The target was an HTH LytTR-type domain-containing protein from Eubacteriales, possibly a single domain of it: MKICIPIKDEKSFQVCNDINNTPNIMIFDTNTKNFYVKNTSEMNLGRIVDYLLDNNIKRLISNVSIIHHHKYIACRDIIIYKPNISVDAFSNINLFSANRLVIDQKKH

The starting design was a 93-residue minibinder: SERDRILAKVEEIARDARARGHAAAPRFLEIVQRRLTAFLEGLGGPISVFVGRQELDDPNRHIYYVMAERNGRQYNFRVEITPESLTVRPIPN

In silico complex, binder last:
Amino acid sequence: MKICIPIKDEKSFQVCNDINNTPNIMIFDTNTKNFYVKNTSEMNLGRIVDYLLDNNIKRLISNVSIIHHHKYIACRDIIIYKPNISVDAFSNINLFSANRLVIDQKKH
Amino acid sequence: SERDRILAKVEEIARDARARGHAAAPRFLEIVQRRLTAFLEGLGGPISVFVGRQELDDPNRHIYYVMAERNGRQYNFRVEITPESLTVRPIPN
């Protein structure tokens, strides 16, 4: 399966707190264990979500602090997982694979 | 074996680059295999490897990432390939 993680840059792979206005996203494939990085610095949330849907990416590891952004994403069948922002993207992938990340089920 | 599985992942990326007409795919494979072979010659323990790329609009510039770990030791590097150059740089963690 493919997982999206917002990241600050490809030099540290530090997790960006919120998918909205993230400068980059990492797309990780759990089957191949390959990934790619996409620059999203000029993409708003709507365009990022459209990209995820177009590429069949239905899992997002990100905080989404604004409630209507969370609703927008969740209503499109994208499951939102809470990240551990004190570790990098690869550590979050390992936590996800171990079922250690909590699903963010905000009420709308 | 674990070593063979890891090297096969690198070959998959090189095959993908070759299928896209990337002239530097053989150089990419050689450098990554040499770097990983030195890391793999270390003693014991399971090895974790992730291979990635940067999505770019420039068809003449290719960026690849190799993220390797054994026993908490990390060996991470970035390969940038243009028609004029091939650069390998460590990635700090």
């Amino acid at each position: 399966m493919k997982i999206c993680i917002p990241i600050k840059d490809e030099k540290s792979f530090q997790v960006c707190n919120d998918i909205n206005n993230t400068p980059n996203i990492m797309i990780f494939d759990t089957n191949t264990k390959n990934f790619y990085v996409k620059n999203t610095s000029e993409m708003n949330l709507g365009r990022i979500v459209d990209y995820l849907l177009d590429n069949n990416i239905k899992r997002l590891i990100s905080n989404v602090s604004i409630i209507h952004h969370h609703k927008y994403i969740a209503c499109r069948d994208i499951i939102i997982y809470k990240p551990n922002i004190s570790v990098d993207a690869f550590s979050n992938i390992n936590l996800f694979s171990a079922n250690r990340l909590v699903i963010d089920q905000k009420k709308h | 074996s674990e070593r063979d599985r890891i090297l096969a992942k690198v070959e998959e990326i090189a095959r993908d680059a070759r299928a896209r007409g990337h002239a530097a795919a053989p150089r990419f494979l050689e450098i990554v295999q040499r770097r990983l072979t030195a890391f793999l010659e270390g003693l014991g323990g399971p090895i974790s490897v992730f291979v990635g790329r940067q999505e770019l609009d420039d068809p003449n510039r290719h960026i690849y990432y190799v993220m390797a770990e054994r026993n908490g030791r990390q060996y991470n590097f970035r390969v940038e390939i243009t028609p004029e150059s091939l650069t390998v740089r460590p990635i700090p963690n």

The site centred on a target strand running from Lys33 to Asn39. The binder's first strand paired with it through backbone hydrogen bonds, while side chains from the binder's first and second strands met an aromatic patch formed by target Phe13, Phe28, Phe35 and Phe90. All structures and binding outcomes here were computed, and none was measured.

The first mutant was Gly52→Asp, at a first-strand glycine that only grazed target Phe35. The binder's predicted grip loosened greatly, and the start remained the working design. No reliable bound arrangement emerged. Aspartate probably crowded the paired strands and put a charge against an aromatic surface.

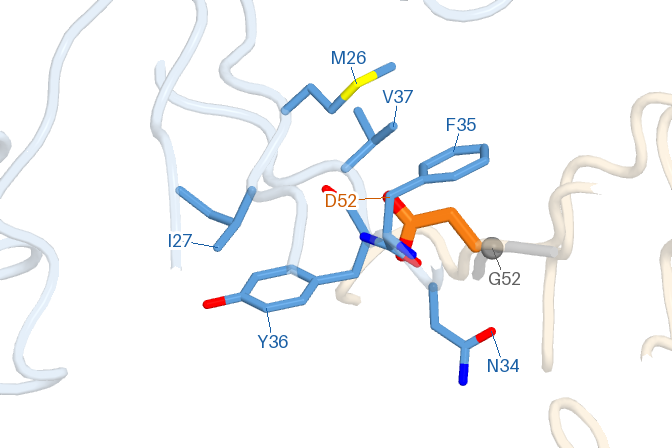
Gly52→Asp is laid onto the earlier pose near target Phe35 and Val37, with the old residue gray, the new one orange and target residues blue. Dashes in these pictures mark polar contacts in a single prediction; the discussion ignores those that don't recur across predictions.

Val51→Glu changed the neighbouring binder residue, whose backbone hydrogen-bonded to that of target Phe35. The computed verdict was strongly detrimental, and the binder could not be placed with confidence. Glutamate has the same backbone groups, so the loss may have reflected valine's greater tendency to hold a strand extended.

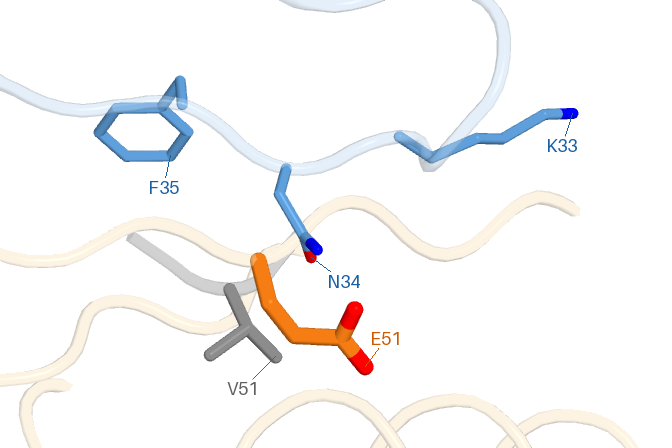
Val51→Glu is shown beside target Lys33, Asn34 and Phe35.

Ile13→Leu + Glu55→Trp combined a first-helix position that had no steady target contact with a loop glutamate that bonded to the backbone of target Val37 and formed a salt bridge with Lys38. There was reason to expect much weaker binding. No dependable complex was modelled. Losing the salt bridge was a plausible cause, though the helix change could have contributed.

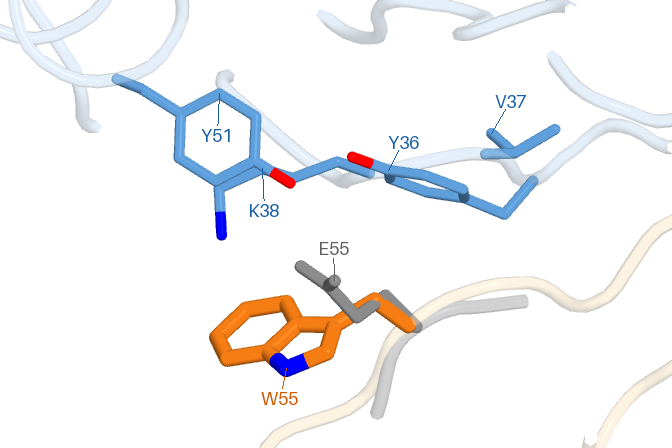
Glu55→Trp is laid onto the earlier pose among target Tyr36, Val37, Lys38 and Tyr51.

Met67→Tyr replaced a second-strand side chain that rested on target Phe13, Phe35 and Phe90. Predicted affinity was roughly maintained, and the change was not kept. Tyrosine packed against Phe90 alone, where its ring perhaps made up for the loss of methionine's flexible reach.

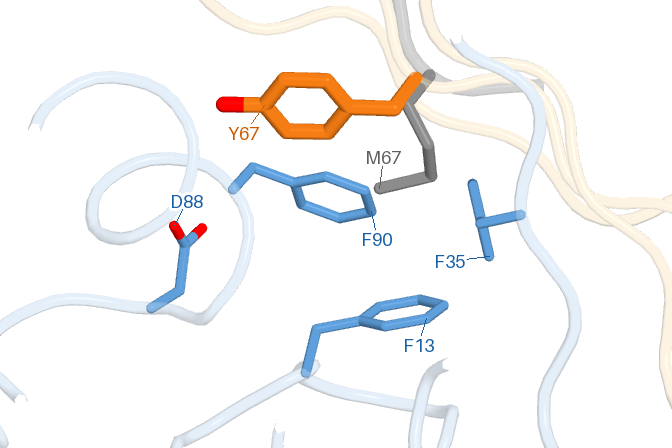
Met67→Tyr is shown with target Phe13, Phe35, Asp88 and Phe90.

The binder was next altered by Arg53→Lys, in the first strand, where arginine lay against target Tyr36 and made backbone bonds to Phe35 and Val37. Its modelled grip loosened, and its placement became uncertain. Since the charge was unchanged, lysine may have been a poorer partner for the tyrosine ring than arginine's flat guanidinium group.

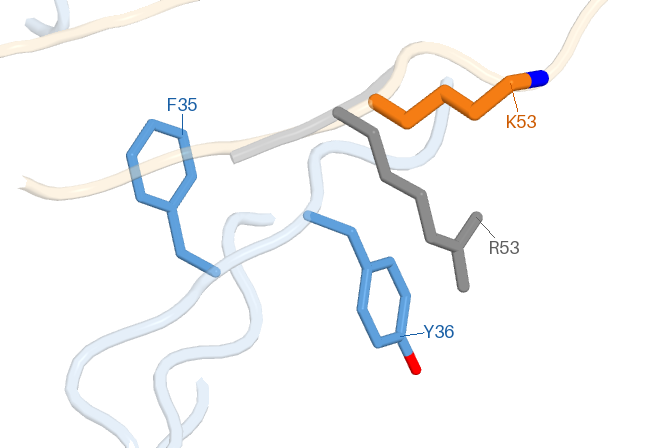
Arg53→Lys is overlaid on the earlier pose beside target Phe35 and Tyr36.

Lys9→Arg + Glu55→Lys changed a first-helix lysine that bonded to the backbone of target Thr32 and Lys33, along with the glutamate paired with target Lys38. The prediction judged the pair detrimental and gave no trustworthy pose. A positive charge facing Lys38 was a likely liability, although neither change was tested alone.

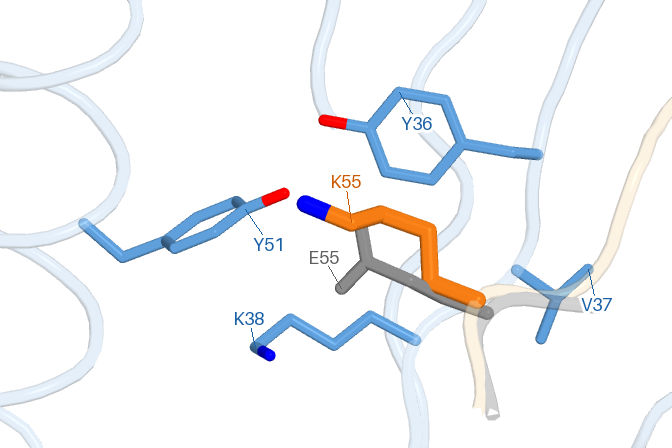
Glu55→Lys is overlaid on the earlier pose near target Tyr36, Val37, Lys38 and Tyr51.

Val49→Tyr enlarged a first-strand residue that only brushed target Lys33. Binding was expected to be neither stronger nor weaker, and valine stayed. Tyrosine found no steady contact, and the binder shifted. Its Val51 lost the backbone bond to target Phe35, while its Arg53 gained one to Lys33 and its Gln54 reached Glu10 and Phe35. The gains and losses apparently balanced.

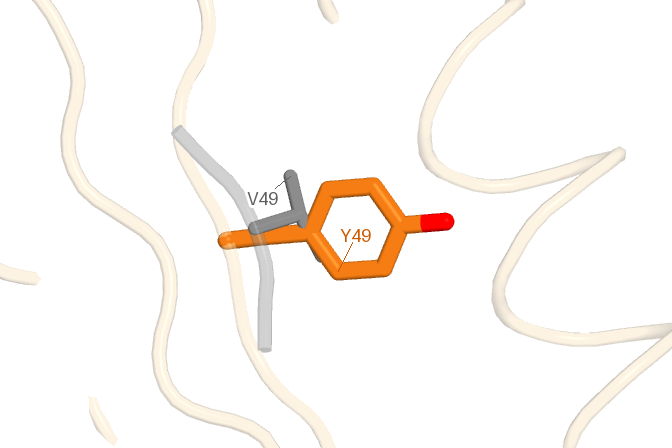
Val49→Tyr is shown with the old binder laid onto the new pose and no target residue close enough to draw.

Arg53→Glu + Ile91→Leu reversed the charge beside target Tyr36 and changed a loop residue that leaned on target Phe13. Predicted affinity improved, and this mutant became the working design. Glu53 kept the backbone bonds, while Leu91 only skimmed the target. Binder Arg5 gained contact with target Lys33, and binder Phe50 with Ile93. An acid may have suited a target strand bearing Lys33 and Lys38, but the two changes were not separated.

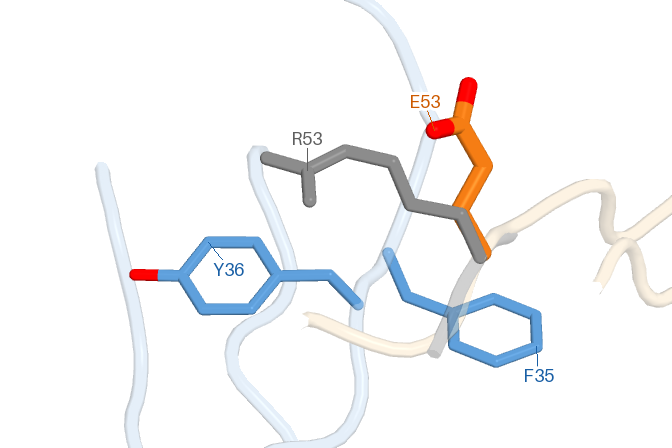
Arg53→Glu is shown beside target Phe35 and Tyr36.

On that new background, Val51→Asn altered the valine paired with the backbone of target Phe35. The predicted grip loosened sharply, with no credible bound pose. Like glutamate, asparagine is polar and less suited to a strand, suggesting that this position needed valine's branched, hydrophobic character.

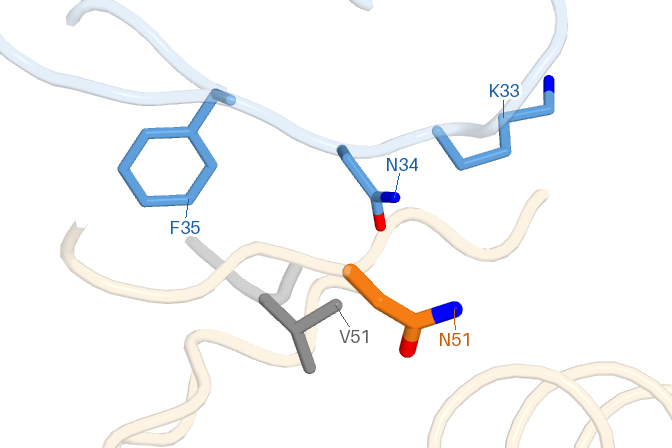
Val51→Asn is shown with target Lys33, Asn34 and Phe35.

Glu53→Ala trimmed the residue whose backbone bonded to target Phe35 and Val37. The computed verdict was detrimental. Those bonds survived, but binder Arg5 lost its hold on target Lys33, and binder Phe50 traded Ile93 for Lys33. The glutamate side chain therefore seemed to matter in itself, perhaps through longer-range charge attraction.

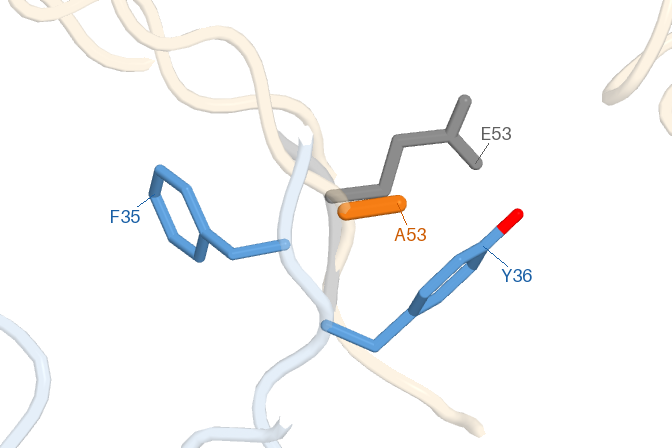
Glu53→Ala is shown next to target Phe35 and Tyr36.

Phe50→Leu replaced the first-strand ring nestled among target Phe28, Phe35, Phe90 and Ile93. There was reason to expect weaker binding. Leucine touched Phe28, Lys33 and Phe90 but no longer reached Phe35 or Ile93. It probably filled this aromatic hollow less completely.

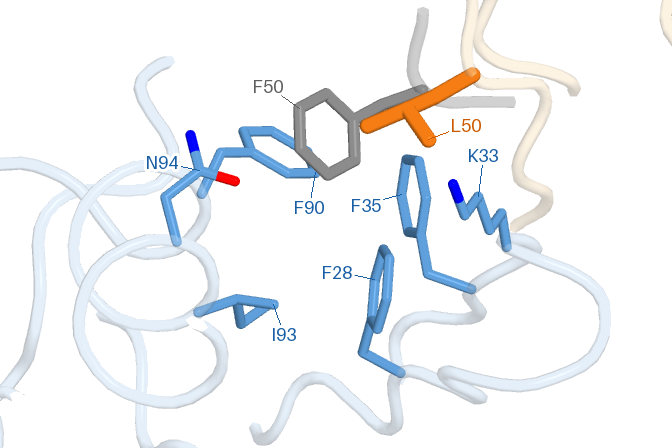
Phe50→Leu is shown among target Phe28, Lys33, Phe35, Phe90 and Ile93.

Arg5→Glu reversed the charge of a first-helix residue that lay against target Lys33 and bonded to its backbone. Predicted affinity improved greatly, and the change joined the working design. Glu5 itself made no steady target contact. Elsewhere, binder Leu29 met target Asn34, Phe50 met Lys33 and Glu53 met Tyr36, while binder Glu55 lost Tyr36 and Tyr51 and Met67 lost Phe13. Relief of repulsion near Lys33 may have been worth more than arginine's direct contacts.

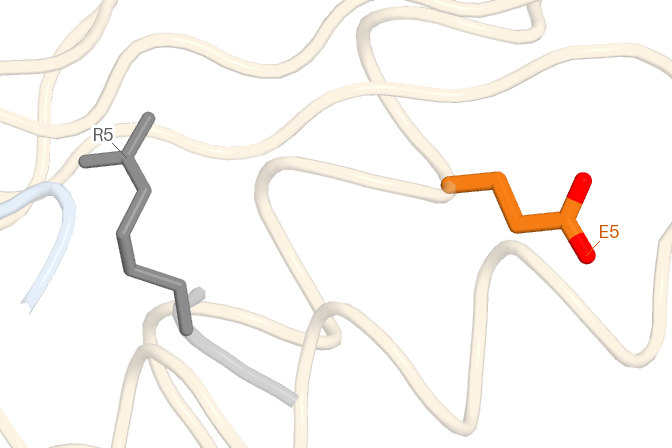
Arg5→Glu is shown with the old binder laid onto the new pose and no target residue within drawing distance.

The binder was then altered by Glu53→Met, where glutamate now touched target Tyr36 as well as pairing with the target strand. Its modelled grip loosened greatly. The backbone bonds persisted, but the Tyr36 contact went, as did those of binder Leu29 with Asn34 and Phe50 with Ile93, despite gains elsewhere. As with alanine, removing the charge seemed to unsettle the wider interface.

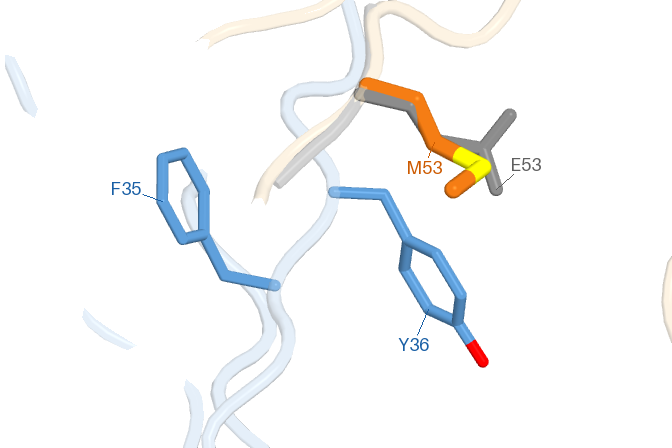
Glu53→Met is shown against target Phe35 and Tyr36.

Met67→Asp put an acid in place of the methionine resting on target Phe90. The predicted effect was severely detrimental, and no reliable complex emerged. Given that tyrosine had been tolerated, the likely problem was burying a short, charged group against the aromatic patch.

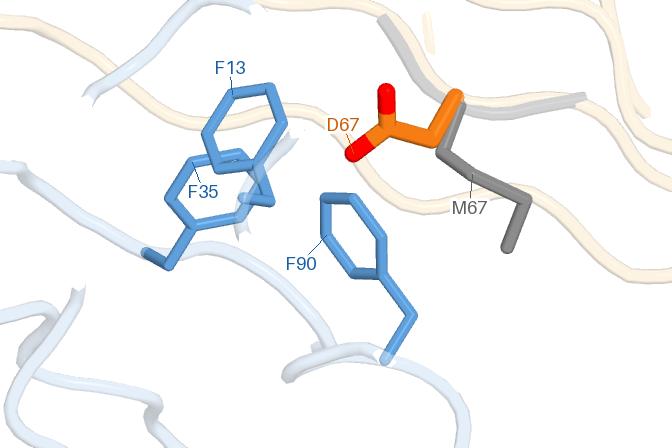
Met67→Asp is laid onto the earlier pose near target Phe13, Phe35 and Phe90.

Gln33→Ile + Tyr65→Met changed a second-helix glutamine that lightly touched target Thr32, Lys33 and Asn34, and a second-strand tyrosine spread across target Glu10, Phe13, Phe35 and Val37. Binding was expected to be far weaker. The binder had no well-defined placement. Loss of the broad ring was a reasonable explanation, but its effect could not be separated from the helix change.

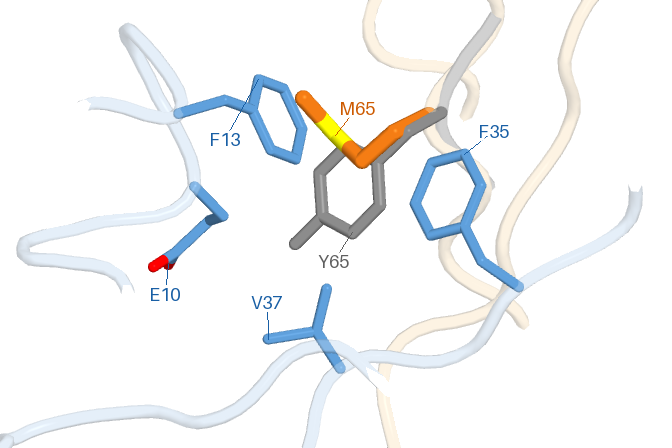
Tyr65→Met is laid onto the earlier pose among target Glu10, Phe13, Phe35 and Val37.

Phe50→His + Glu53→His replaced both the ring in the target's aromatic hollow and the acid beside target Tyr36. Computed affinity worsened greatly. His50 touched Phe28 and Lys33 and bonded to the latter's backbone, but gave up Phe35, Phe90 and Ile93. His53 kept glutamate's contacts. A smaller, polar ring at 50 and the missing charge at 53 could each have contributed.

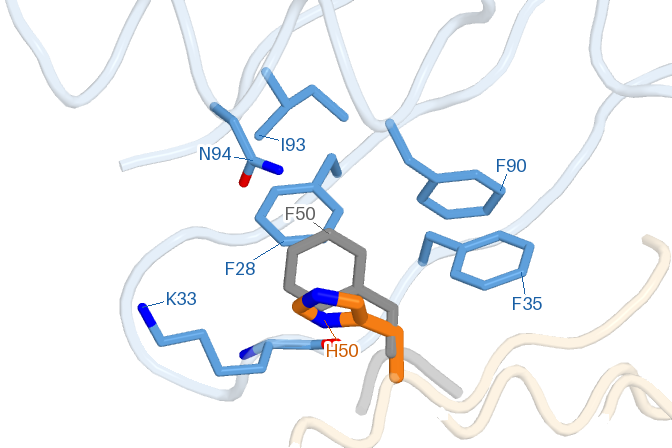
Phe50→His is shown among target Phe28, Lys33, Phe35, Phe90 and Ile93.

Ser48→Gln lengthened a first-strand residue that had no steady contact with the target. The predicted grip tightened, and the change was carried into the working design. Gln48 hydrogen-bonded to target Asn94, although binder Glu53 no longer lay against Tyr36. The longer amide probably spanned a gap that serine could not.

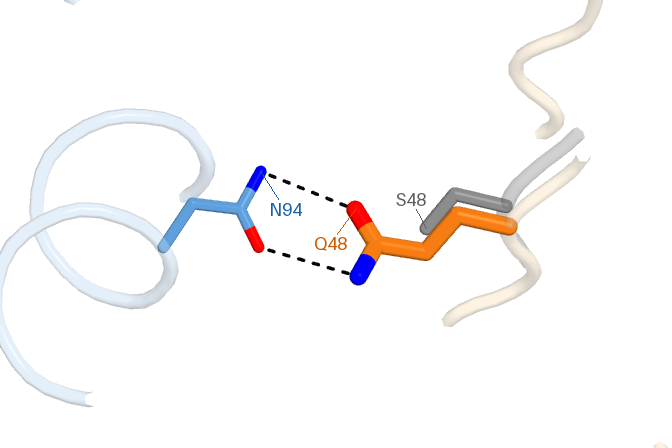
Ser48→Gln is shown with target Asn94.

Glu5→Arg + Asn76→Leu restored arginine where glutamate had no steady contact, and changed a third-strand residue that grazed target Phe13 and Phe90. The computed verdict was strongly detrimental. Arg5 lay against target Lys33 and Leu76 against Phe13, and new polar contacts appeared elsewhere. However, binder Val51 lost a backbone bond to Lys33, Phe50 lost contact with that lysine, and Leu29 left Asn34. The returning positive charge may have disturbed this end of the pairing, though Leu76 could have shared the blame.

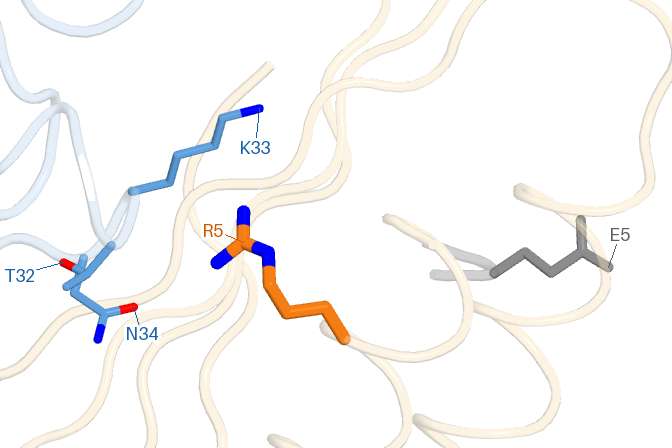
Glu5→Arg is shown near target Thr32, Lys33 and Asn34, with the old binder laid onto the new pose.

Glu5→Arg + Gln54→Lys joined the same helix change to one at a first-strand glutamine that touched target Val37 and bonded to its backbone. Predicted affinity worsened greatly. Arg5 made no steady contact, and Lys54 left Val37 for a salt bridge with target Glu10. That bridge apparently could not offset the lost backbone bond, the added positive charge, or both.

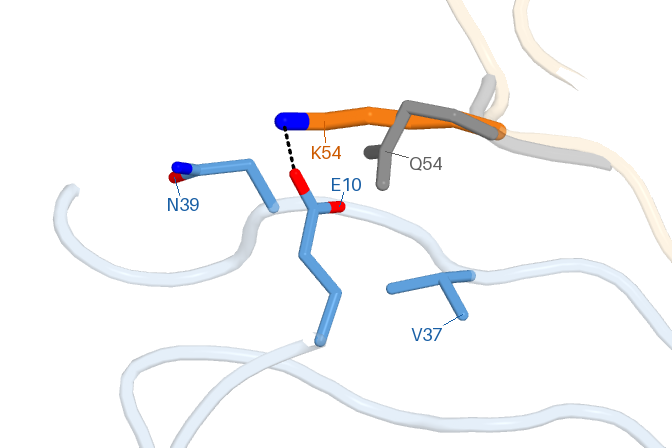
Gln54→Lys is shown with target Glu10, Val37 and Asn39.

The best design overall carried Arg5→Glu + Ser48→Gln + Arg53→Glu + Ile91→Leu. Its interface was modelled with confidence, and it was predicted to bind far better than the start.

Its sequence was: SERDEILAKVEEIARDARARGHAAAPRFLEIVQRRLTAFLEGLGGPIQVFVGEQELDDPNRHIYYVMAERNGRQYNFRVEITPESLTVRPLPN

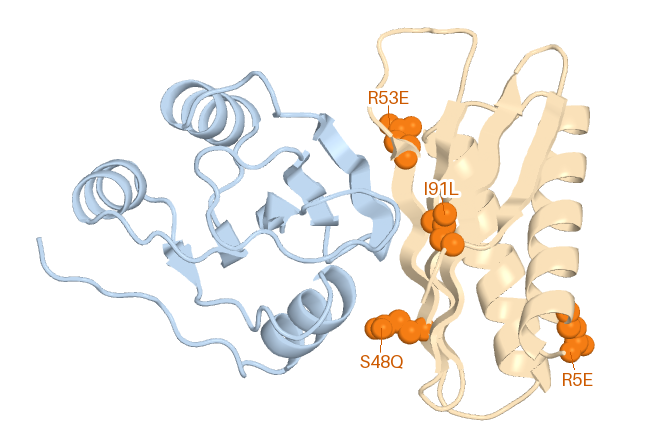
The whole final complex is shown with the target pale blue, the binder pale orange and the side chains that differ from the start as orange spheres.

The predictions favoured a binder whose backbone at positions 51, 53 and 55 paired with target Lys33, Phe35 and Val37, with glycine at 52 and a strand-forming valine at 51. The target's aromatic patch was best served by large, mostly hydrophobic side chains: phenylalanine at binder position 50, methionine or tyrosine at 67, and probably tyrosine at 65. Around that core, binder Gln48 reached target Asn94, Gln54 bonded to Val37 and Glu55 paired with Lys38, though the last two were changed only in combinations. Glutamate was preferred at 5 and 53 even without a steady side-chain contact, plausibly because it complemented the target's lysines. The changes to avoid were polar replacements for Val51, aspartate at 52 or 67, a smaller side chain at 50, loss of the acid at 53, and positive charge near target Lys33 or Lys38.